# Designing a minibinder against an alphaproteobacterial ADP-ribose pyrophosphatase

An arginine stands out on this ADP-ribose pyrophosphatase from Alphaproteobacteria, a positive charge on a helix lined with acidic side chains. Isoleucines and a loop phenylalanine add nonpolar surface to the site.

Target sequence: MSTKCNIIKKKKIHDGFFKLHELTFTHQKHNGKWSSEIKREIFSGAHVATVIPYDPINKKILLLEQFRSGLLHRKDDPVIIEIVAGIIDEGELPEDAAQRECIEETGCSVKKLKKILSYYPAPGSSESFYHLFLAEVESFKGKRIVGQKDENEDILVGSYGIDEVRNLMKRKKIINGVTLIALQWFFLEYYKN

Starting binder, 63 residues: VTEADLEFLARMIARVQRKLKRSDEDGSLNGYERAFKERRLRKLKSIFPRFLPKYLRQERERQ

In silico complex, binder last:
């Protein structure tokens, strides 16, 4: 049974790249009574495809090192280790976005694509919805820079052994939530031994 | 790179181009949204620049 809700008003607060709204609503509480009117600021967010690029022949995961402006005021290095991720366009299939982003960010063709899971990264403040995929990719060695095609886009792609990735996680070098979810799934469900 | 990869990329480029053209007519994208799609278009076109033009022409003809 779904919780009963009533949307009273939706008011646009900001309309930039990010869209922010104020929702006014009521909902049925756990005791069956209705809440008073509640106002919340909610980001419209984005639908995002996220991809673990896995080389099954050499047992390697491709990971990216990329600058993240959200970390400029934090103690952590703003260049962080991540899986492939990108916004799904309006009307674009999540699977197509996953394949497109994997090619764009790694330069590798995708041989097989598997849908893993979907989730809301921050449902208290955002409507964003994320899809996780595993992509079997062609073999890739060493490290290379991809995305030098744009002046300000700089992505370092590396091929990492399974034990290397375990060590990155153990040493808390993975600090991106999307990447933590993906790699935890990978070791818990996919690569068990 | 395969022919299927190039056909796929051509379709993705066509999608972005249609969204940008529609926005020219109805103003549906703001400046930030438009800039994002223009960057994606440039990135997509740069992946296989030697082989992609043929498939871009083929995709336009299908529209």
């Amino acid at each position: 049974m779904s919780t009963k809700c009533n949307i009273i008003k939706k008011k646009k607060i900001h309309d930039g790249f990010f869209k922010l709204h104020e929702l006014t609503f009521t909902h049925q509480k756990h005791n069956g009574k209705w809440s008073s009117e509640i106002k919340r600021e909610i980001f419209s967010g984005a639908h995002v495809a996220t991809v673990i690029p896995y080389d099954p022949i050499n047992k390697k995961i491709l990971l990216l090192e990329q600058f993240r402006s959200g970390l400029l005021h934090r103690k952590d290095d703003p260049v962080i280790i991540e899986i492939v991720a990108g916004i799904i366009d309006e009307g674009e299939l999540p699977e197509d976005a996953a394949q497109r982003e994997c090619i764009e960010e790694t330069g590798c063709s995708v041989k097989k694509l598997k849908k893993i899971l979907s989730y809301y990264p921050a449902p208290g403040s955002s409507e964003s919805f994320y899809h996780l995929f595993l992509a079997e990719v062609e073999s890739f060695k060493g490290k290379r820079i991809v995305g030098q095609k744009d002046e300000n886009e700089d992505i370092l792609v590396g091929s990492y052994g399974i034990d290397e990735v375990r060590n990155l996680m153990k040493r808390k070098k993975i600090i991106n939530g999307v990447t933590l979810i993906a790699l935890q799934w990978f070791f818990l469900e996919y690569y068990k031994n | 790179v395969t022919e299927a990869d190039l056909e796929f990329l051509a379709r993705m480029i066509a999608r972005v181009q249609r969204k940008l053209k529609r926005s020219d007519e109805d103003g549906s994208l703001n400046g930030y949204e438009r800039a994002f799609k223009e960057r994606r278009l440039r990135k997509l076109k740069s992946i296989f620049p030697r082989f992609l033009p043929k498939y871009l022409r083929q995709e336009r003809e299908r529209q």

That arginine is target Arg100. Binder Phe8 and Met12 meet it from helix 1, and Arg40 and Leu44 from helix 2. All structures and binding outcomes here come from computation, not measurement. Every replacement is in the binder, and each mutant is built on and compared with the best design so far.

## 1. Arg22Lys and Pro49Ala

Arg22Lys in helix 1, with Pro49Ala in helix 2, is predicted to improve binding greatly. Neither position holds a steady target contact before or after, but binder Phe51 now rests against target Ile103. Removing a proline may let helix 2 settle more favorably, though the two effects are not separated. Both replacements are carried forward.

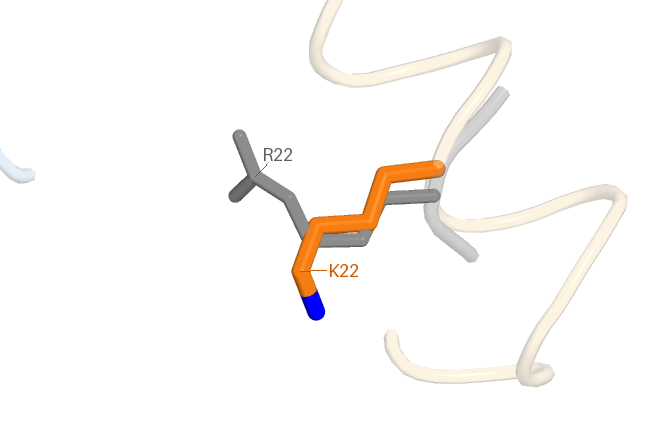
Arg22Lys, with no target residue near enough to draw; close-ups show the old side chain in gray, the new in orange and target residues in blue. The close-ups each come from a single predicted structure, whose polar contacts are dashed; some don't hold up in repeat predictions, and the text doesn't count them.

## 2. Lys54Glu

Lys54Glu in helix 2 leaves predicted binding essentially unchanged. The lysine only grazes target Glu138, while the glutamate puts a like charge beside it, and binder Arg42 loses a hydrogen bond to target Gln148. This contact seems too peripheral for the repulsion to matter. Lys54 stays.

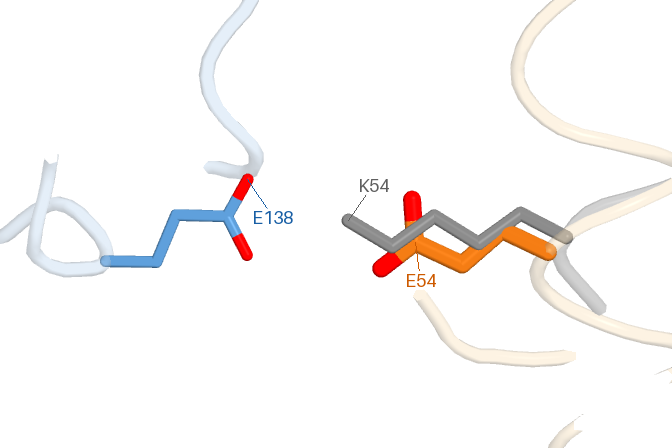
Lys54Glu beside target Glu138.

## 3. Met12Lys and Asn30Tyr

The mutant combining Met12Lys and Asn30Tyr underperforms in silico. Lys12 keeps the methionine's packing on target Asp96 and Arg100 and adds salt bridges to Glu92 and Asp96. In the binder's loop, however, Tyr30 gives up the asparagine's hydrogen bond to the target Gly16 backbone and only brushes Asp15. Binder Tyr32 and Phe36 lose contact with target Gly16 and Phe17, respectively. The loosened grip may outweigh the new charge pairs, and neither replacement is kept.

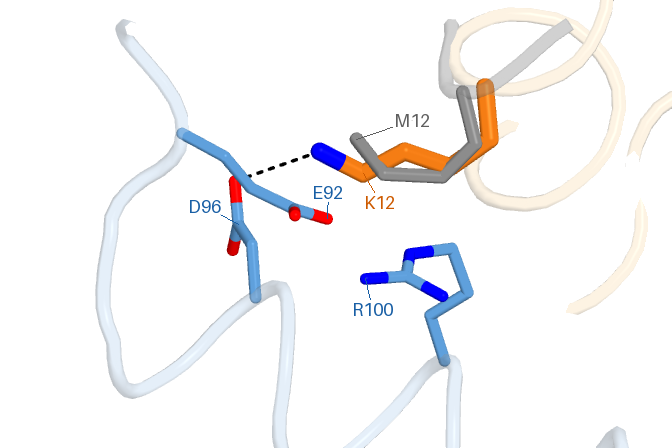
Met12Lys with target Glu92, Asp96 and Arg100.

## 4. Lys19Ile

On its own, Lys19Ile in helix 1 is predicted to improve binding. A salt bridge to target Glu90 gives way to packing against Asp89, and binder Ser46 takes over from Arg42 in hydrogen bonding to target Gln148. An exposed salt bridge is often worth little in water, so a compact nonpolar contact may serve better. Ile19 joins the best design so far.

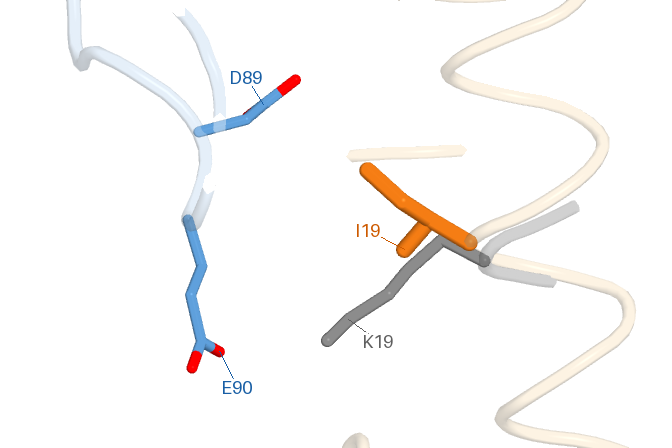
Lys19Ile near target Asp89 and Glu90.

## 5. Ile19Phe and Glu33Ile

Together, Ile19Phe and Glu33Ile are predicted to impair binding. The ring at position 19 loses the packing on target Asp89 and scarcely reaches Glu90. In helix 2, Ile33 trades a salt bridge to the target's Lys19 for contact with Phe17. Either loss could be responsible, and both replacements are dropped.

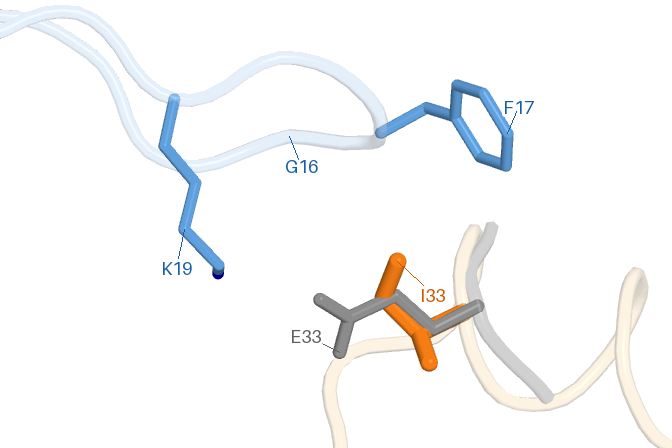
Glu33Ile with target Gly16, Phe17 and Lys19.

## 6. Arg42Met

With Arg42Met in helix 2, the design performs about the same in silico. The arginine's salt bridge to target Glu151 disappears, leaving methionine in faint contact with Asp150. That bridge apparently contributes little, but Arg42 is retained.

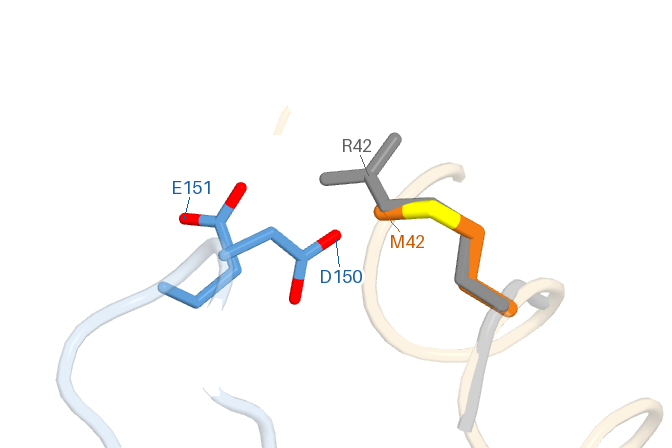
Arg42Met near target Asp150 and Glu151.

## 7. Arg15Leu and Pro53Ala

A mutant carrying Arg15Leu and Pro53Ala outperforms the best design so far in silico. Leu15 in helix 1 lies against target Glu92 as the arginine did, and position 53 in helix 2 has no lasting target contact either way. Salt bridges form from binder Arg11 to target Asp96 and from binder Lys54 to target Glu138, while binder Ser46 and Ile47 let go of target Gln148 and Ile103. Both new residues suit helices and may adjust how the binder sits. They are adopted as a pair.

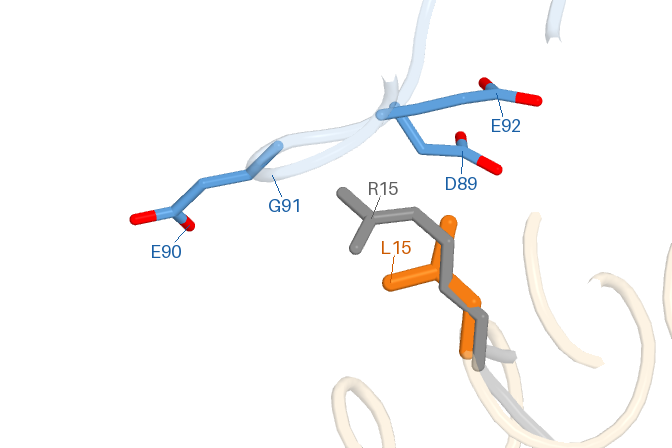
Arg15Leu beside target Asp89, Glu90, Gly91 and Glu92.

## 8. Phe8Thr and Asn30Gln

Phe8Thr with Asn30Gln is predicted to impair binding severely. Phenylalanine spreads across target Asp96, Gln99, Arg100 and Ile103, whereas the small threonine just skims Gln99. The longer Gln30 keeps none of the asparagine's hydrogen bonds to target Asp15 and Gly16. Binder Arg11 and Ile19 also lose their partners. Two separate parts of the interface weaken at once, so the blame cannot be divided, and the mutant is discarded.

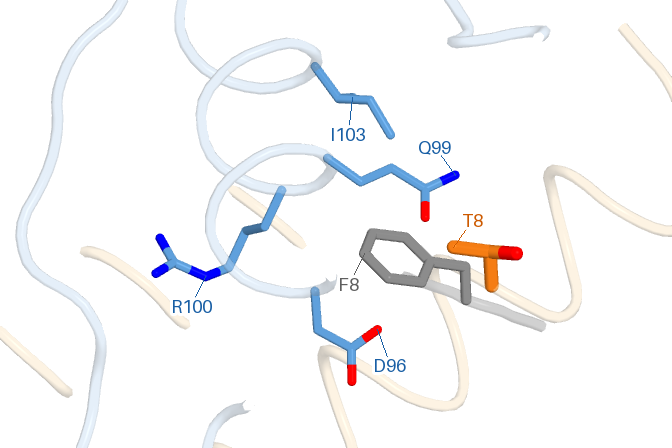
Phe8Thr with target Asp96, Gln99, Arg100 and Ile103.

## 9. Phe8Tyr and Lys43Tyr

Combining Phe8Tyr and Lys43Tyr gives a mutant that underperforms by a wide margin in silico. Tyr8 keeps the ring's packing and hydrogen bonds to the backbone of target Asp96 and Arg100. Tyr43 exchanges a salt bridge to target Glu153 for hydrogen bonds to the backbone of Glu104 and Gly147. Binder Arg39 gains a bridge to target Glu151, but binder Arg11, Ile19 and Phe36 lose target Asp96, Asp89 and Ile87, respectively. The new bonds may come at the expense of overall fit. Neither tyrosine is kept.

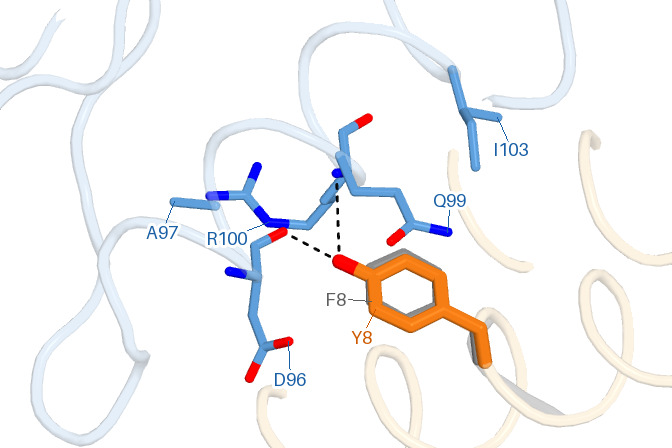
Phe8Tyr with target Asp96, Ala97, Gln99, Arg100 and Ile103.

## 10. Leu44Asn

Leu44Asn in helix 2 is predicted to impair binding. Leucine lies against target Arg100 and Glu104, which asparagine hardly reaches. Although their tips are charged, both target side chains have hydrocarbon stems that probably favor a nonpolar neighbor. Leu44 stays.

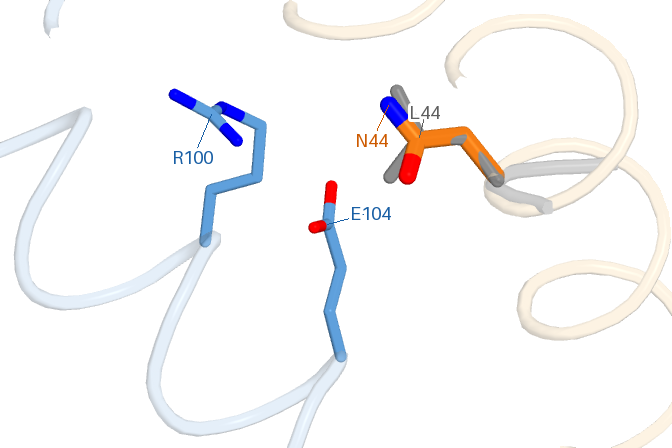
Leu44Asn with target Arg100 and Glu104.

## 11. Phe8Gln and Asn30Glu

The pairing of Phe8Gln and Asn30Glu underperforms badly in silico. No reliable bound arrangement emerges, so new contacts cannot be described. Plausibly, glutamine cannot replace the ring's broad packing, and glutamate is unwelcome where asparagine bonded to target Asp15. Both are set aside.

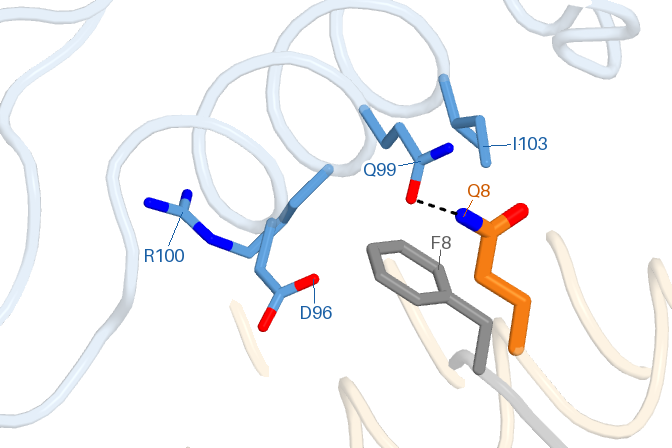
Phe8Gln with target Asp96, Gln99, Arg100 and Ile103.

## 12. Val1Ala

Predicted binding holds roughly steady with Val1Ala. At the binder's N-terminus, both residues make only glancing contact with target Ser109, so there seems little to gain or lose. Val1 remains.

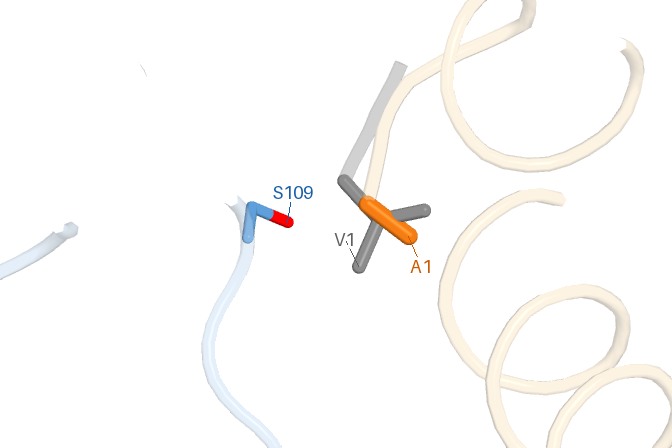
Val1Ala beside target Ser109.

## 13. Phe8Tyr

Phe8Tyr alone is predicted to impair binding sharply. The tyrosine hydrogen bonds to the backbone of target Asp96 and Arg100 but now packs only on Gln99 and Ile103. As in mutant 9, binder Arg11 loses target Asp96 and binder Ile19 loses target Asp89. Accommodating the hydroxyl may displace helix 1, and this replacement could by itself account for that earlier result. Phe8 is retained.

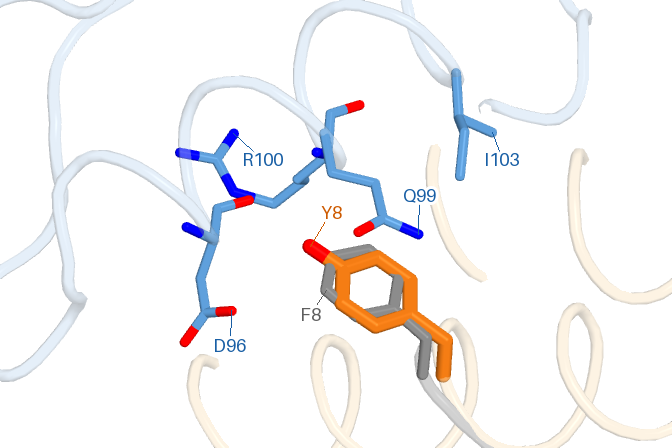
Phe8Tyr with target Asp96, Gln99, Arg100 and Ile103.

## 14. Phe8His and Phe51Tyr

With Phe8His and Phe51Tyr, the design underperforms markedly in silico. The smaller, polar His8 bonds to the target Asp96 backbone but no longer covers Ile103. Tyr51 swaps packing on target Ile103 and Gly107 for a hydrogen bond to the Gly107 backbone. Binder Ile47 moves onto Ile103, while binder Lys54 loses its salt bridge. Polar bonds appear to be poor compensation for the phenylalanines' packing, and neither replacement is kept.

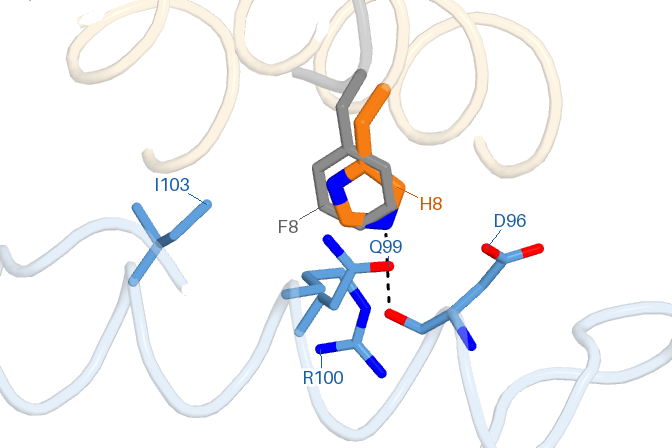
Phe8His with target Asp96, Gln99, Arg100 and Ile103.

## 15. Asp5Tyr and Tyr32Leu

Asp5Tyr plus Tyr32Leu is predicted to impair binding heavily. In helix 1, Tyr5 replaces a hydrogen bond to target Ser109 with packing on Ser109 and Ile103. Binder Phe8 and Leu9 come off Ile103 as Ile47 reaches it, suggesting that the new ring crowds helix 1. Leu32 preserves the contacts with target Gly16 and Phe17, though binder Asn30 loses its bond to target Asp15. Either replacement could contribute, and both are dropped.

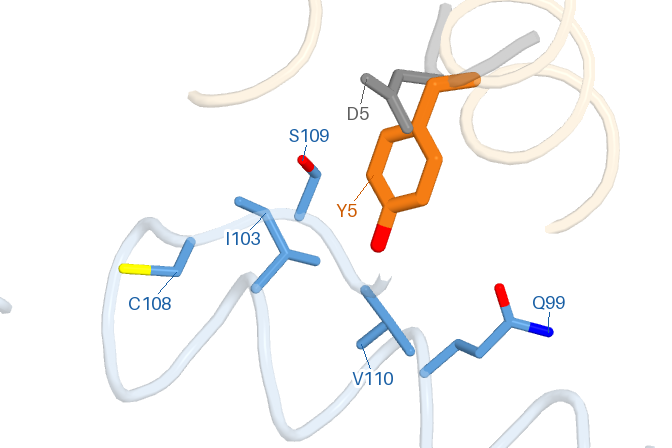
Asp5Tyr with target Gln99, Ile103, Cys108, Ser109 and Val110.

## 16. Phe36Glu and Arg39Tyr

Two helix 2 replacements, Phe36Glu and Arg39Tyr, yield a mutant that underperforms in silico. Tyr39 packs on target Gln148, Glu151 and Glu153 and hydrogen bonds to the last, where arginine only brushed Glu151. Glu36, however, abandons the nonpolar patch of target Phe17 and Ile87, and binder Arg40 loses its bond to the Ile87 backbone and its packing on target Asp89. Those losses probably dominate. The pair is not kept.

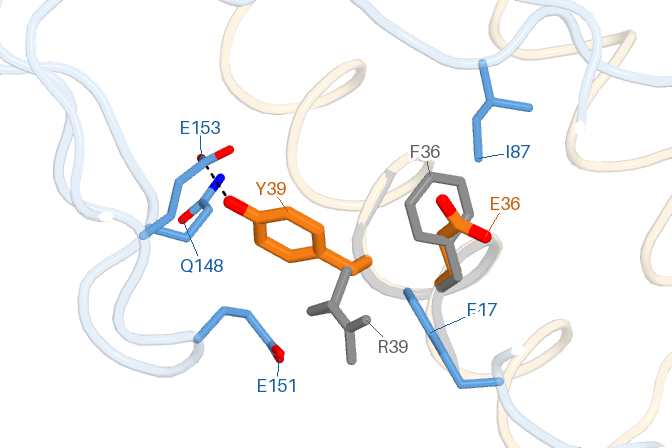
Arg39Tyr and Phe36Glu with target Phe17, Ile87, Gln148, Glu151 and Glu153.

## 17. Ile19Glu and Lys43Glu

Introducing Ile19Glu and Lys43Glu is predicted to impair binding greatly. Glu19 sets a negative charge beside target Asp89, where isoleucine packed. Glu43 faces target Glu104 and Glu153, undoing the lysine's packing and salt bridge. Binder Arg40 again loses its Ile87 bond and Asp89 packing. Repulsion from the acidic surface is the likely cause, and neither glutamate is kept.

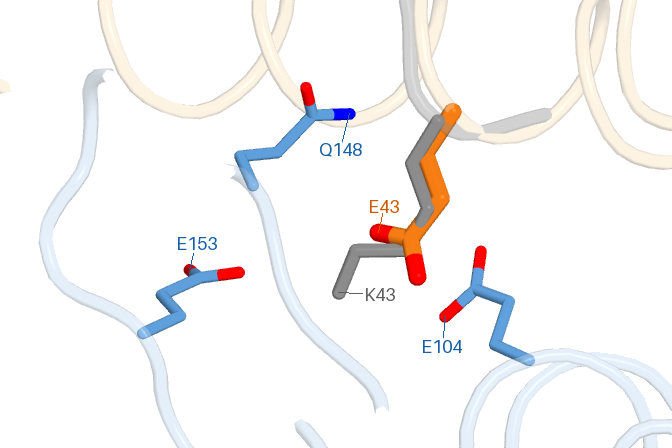
Lys43Glu with target Glu104, Gln148 and Glu153.

## 18. Met12Glu and Phe51Trp

The Met12Glu and Phe51Trp mutant is about level with the best design so far in silico. Glu12 still packs on target Arg100 and adds a salt bridge to it, but sits near the like charges of Glu92 and Asp96. Trp51 keeps target Ile103 while shifting from Gly107 to Cys108 and Ser109. Binder Ile47 gains contact with Ile103, and binder Arg11 and Lys54 lose their bridges. Gains and losses may cancel, and the pair is not adopted.

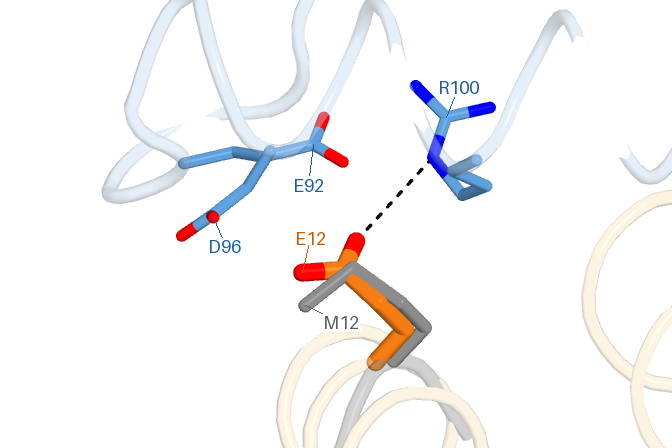
Met12Glu with target Glu92, Asp96 and Arg100.

## What the predictions favor

The best design overall is mutant 7, carrying Arg15Leu, Lys19Ile, Arg22Lys, Pro49Ala and Pro53Ala. It far outperforms the starting binder in silico, and its interface is predicted with confidence.

Final sequence: VTEADLEFLARMIALVQRILKKSDEDGSLNGYERAFKERRLRKLKSIFARFLAKYLRQERERQ

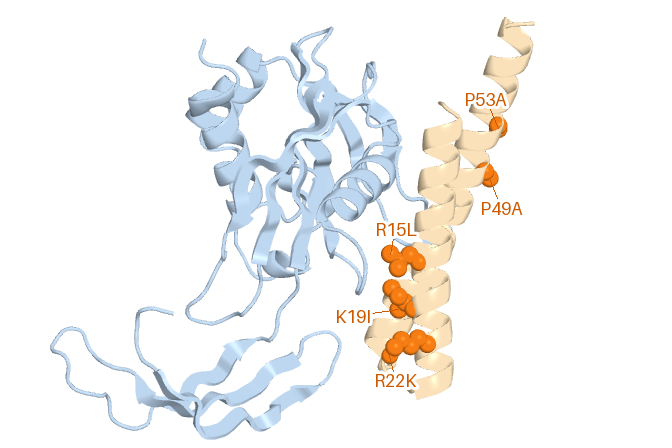
The final complex, with the target in pale blue, the binder in pale orange and side chains that differ from the start as orange spheres.

The predictions favor nonpolar packing across this charged site. Binder position 8 should be phenylalanine, covering target Asp96, Gln99, Arg100 and Ile103; even an added hydroxyl is costly. Leucine suits binder position 44, against target Arg100 and Glu104, and isoleucine suits position 19, against target Asp89. Evidence from paired replacements also supports phenylalanine at binder position 36 for target Phe17 and Ile87, a nonpolar aromatic at 51 for target Ile103, and alanine over proline at 49 and 53.

The polar contacts worth preserving, also on indirect evidence, are binder Asn30 with target Asp15 and Gly16, binder Asp5 with target Ser109, and binder Glu33 with target Lys19. Positive charge suits the middle of helix 2, where Lys37, Arg40 and Lys43 meet target Asp89, Glu101, Glu104 and Glu153, though Lys37 and Arg40 are never varied. Binder positions 1, 42 and 54 look more forgiving.

The models argue against acidic residues at binder positions 19, 36 and 43, longer side chains at 30, bulk at 5, and giving up established packing for an extra hydrogen bond.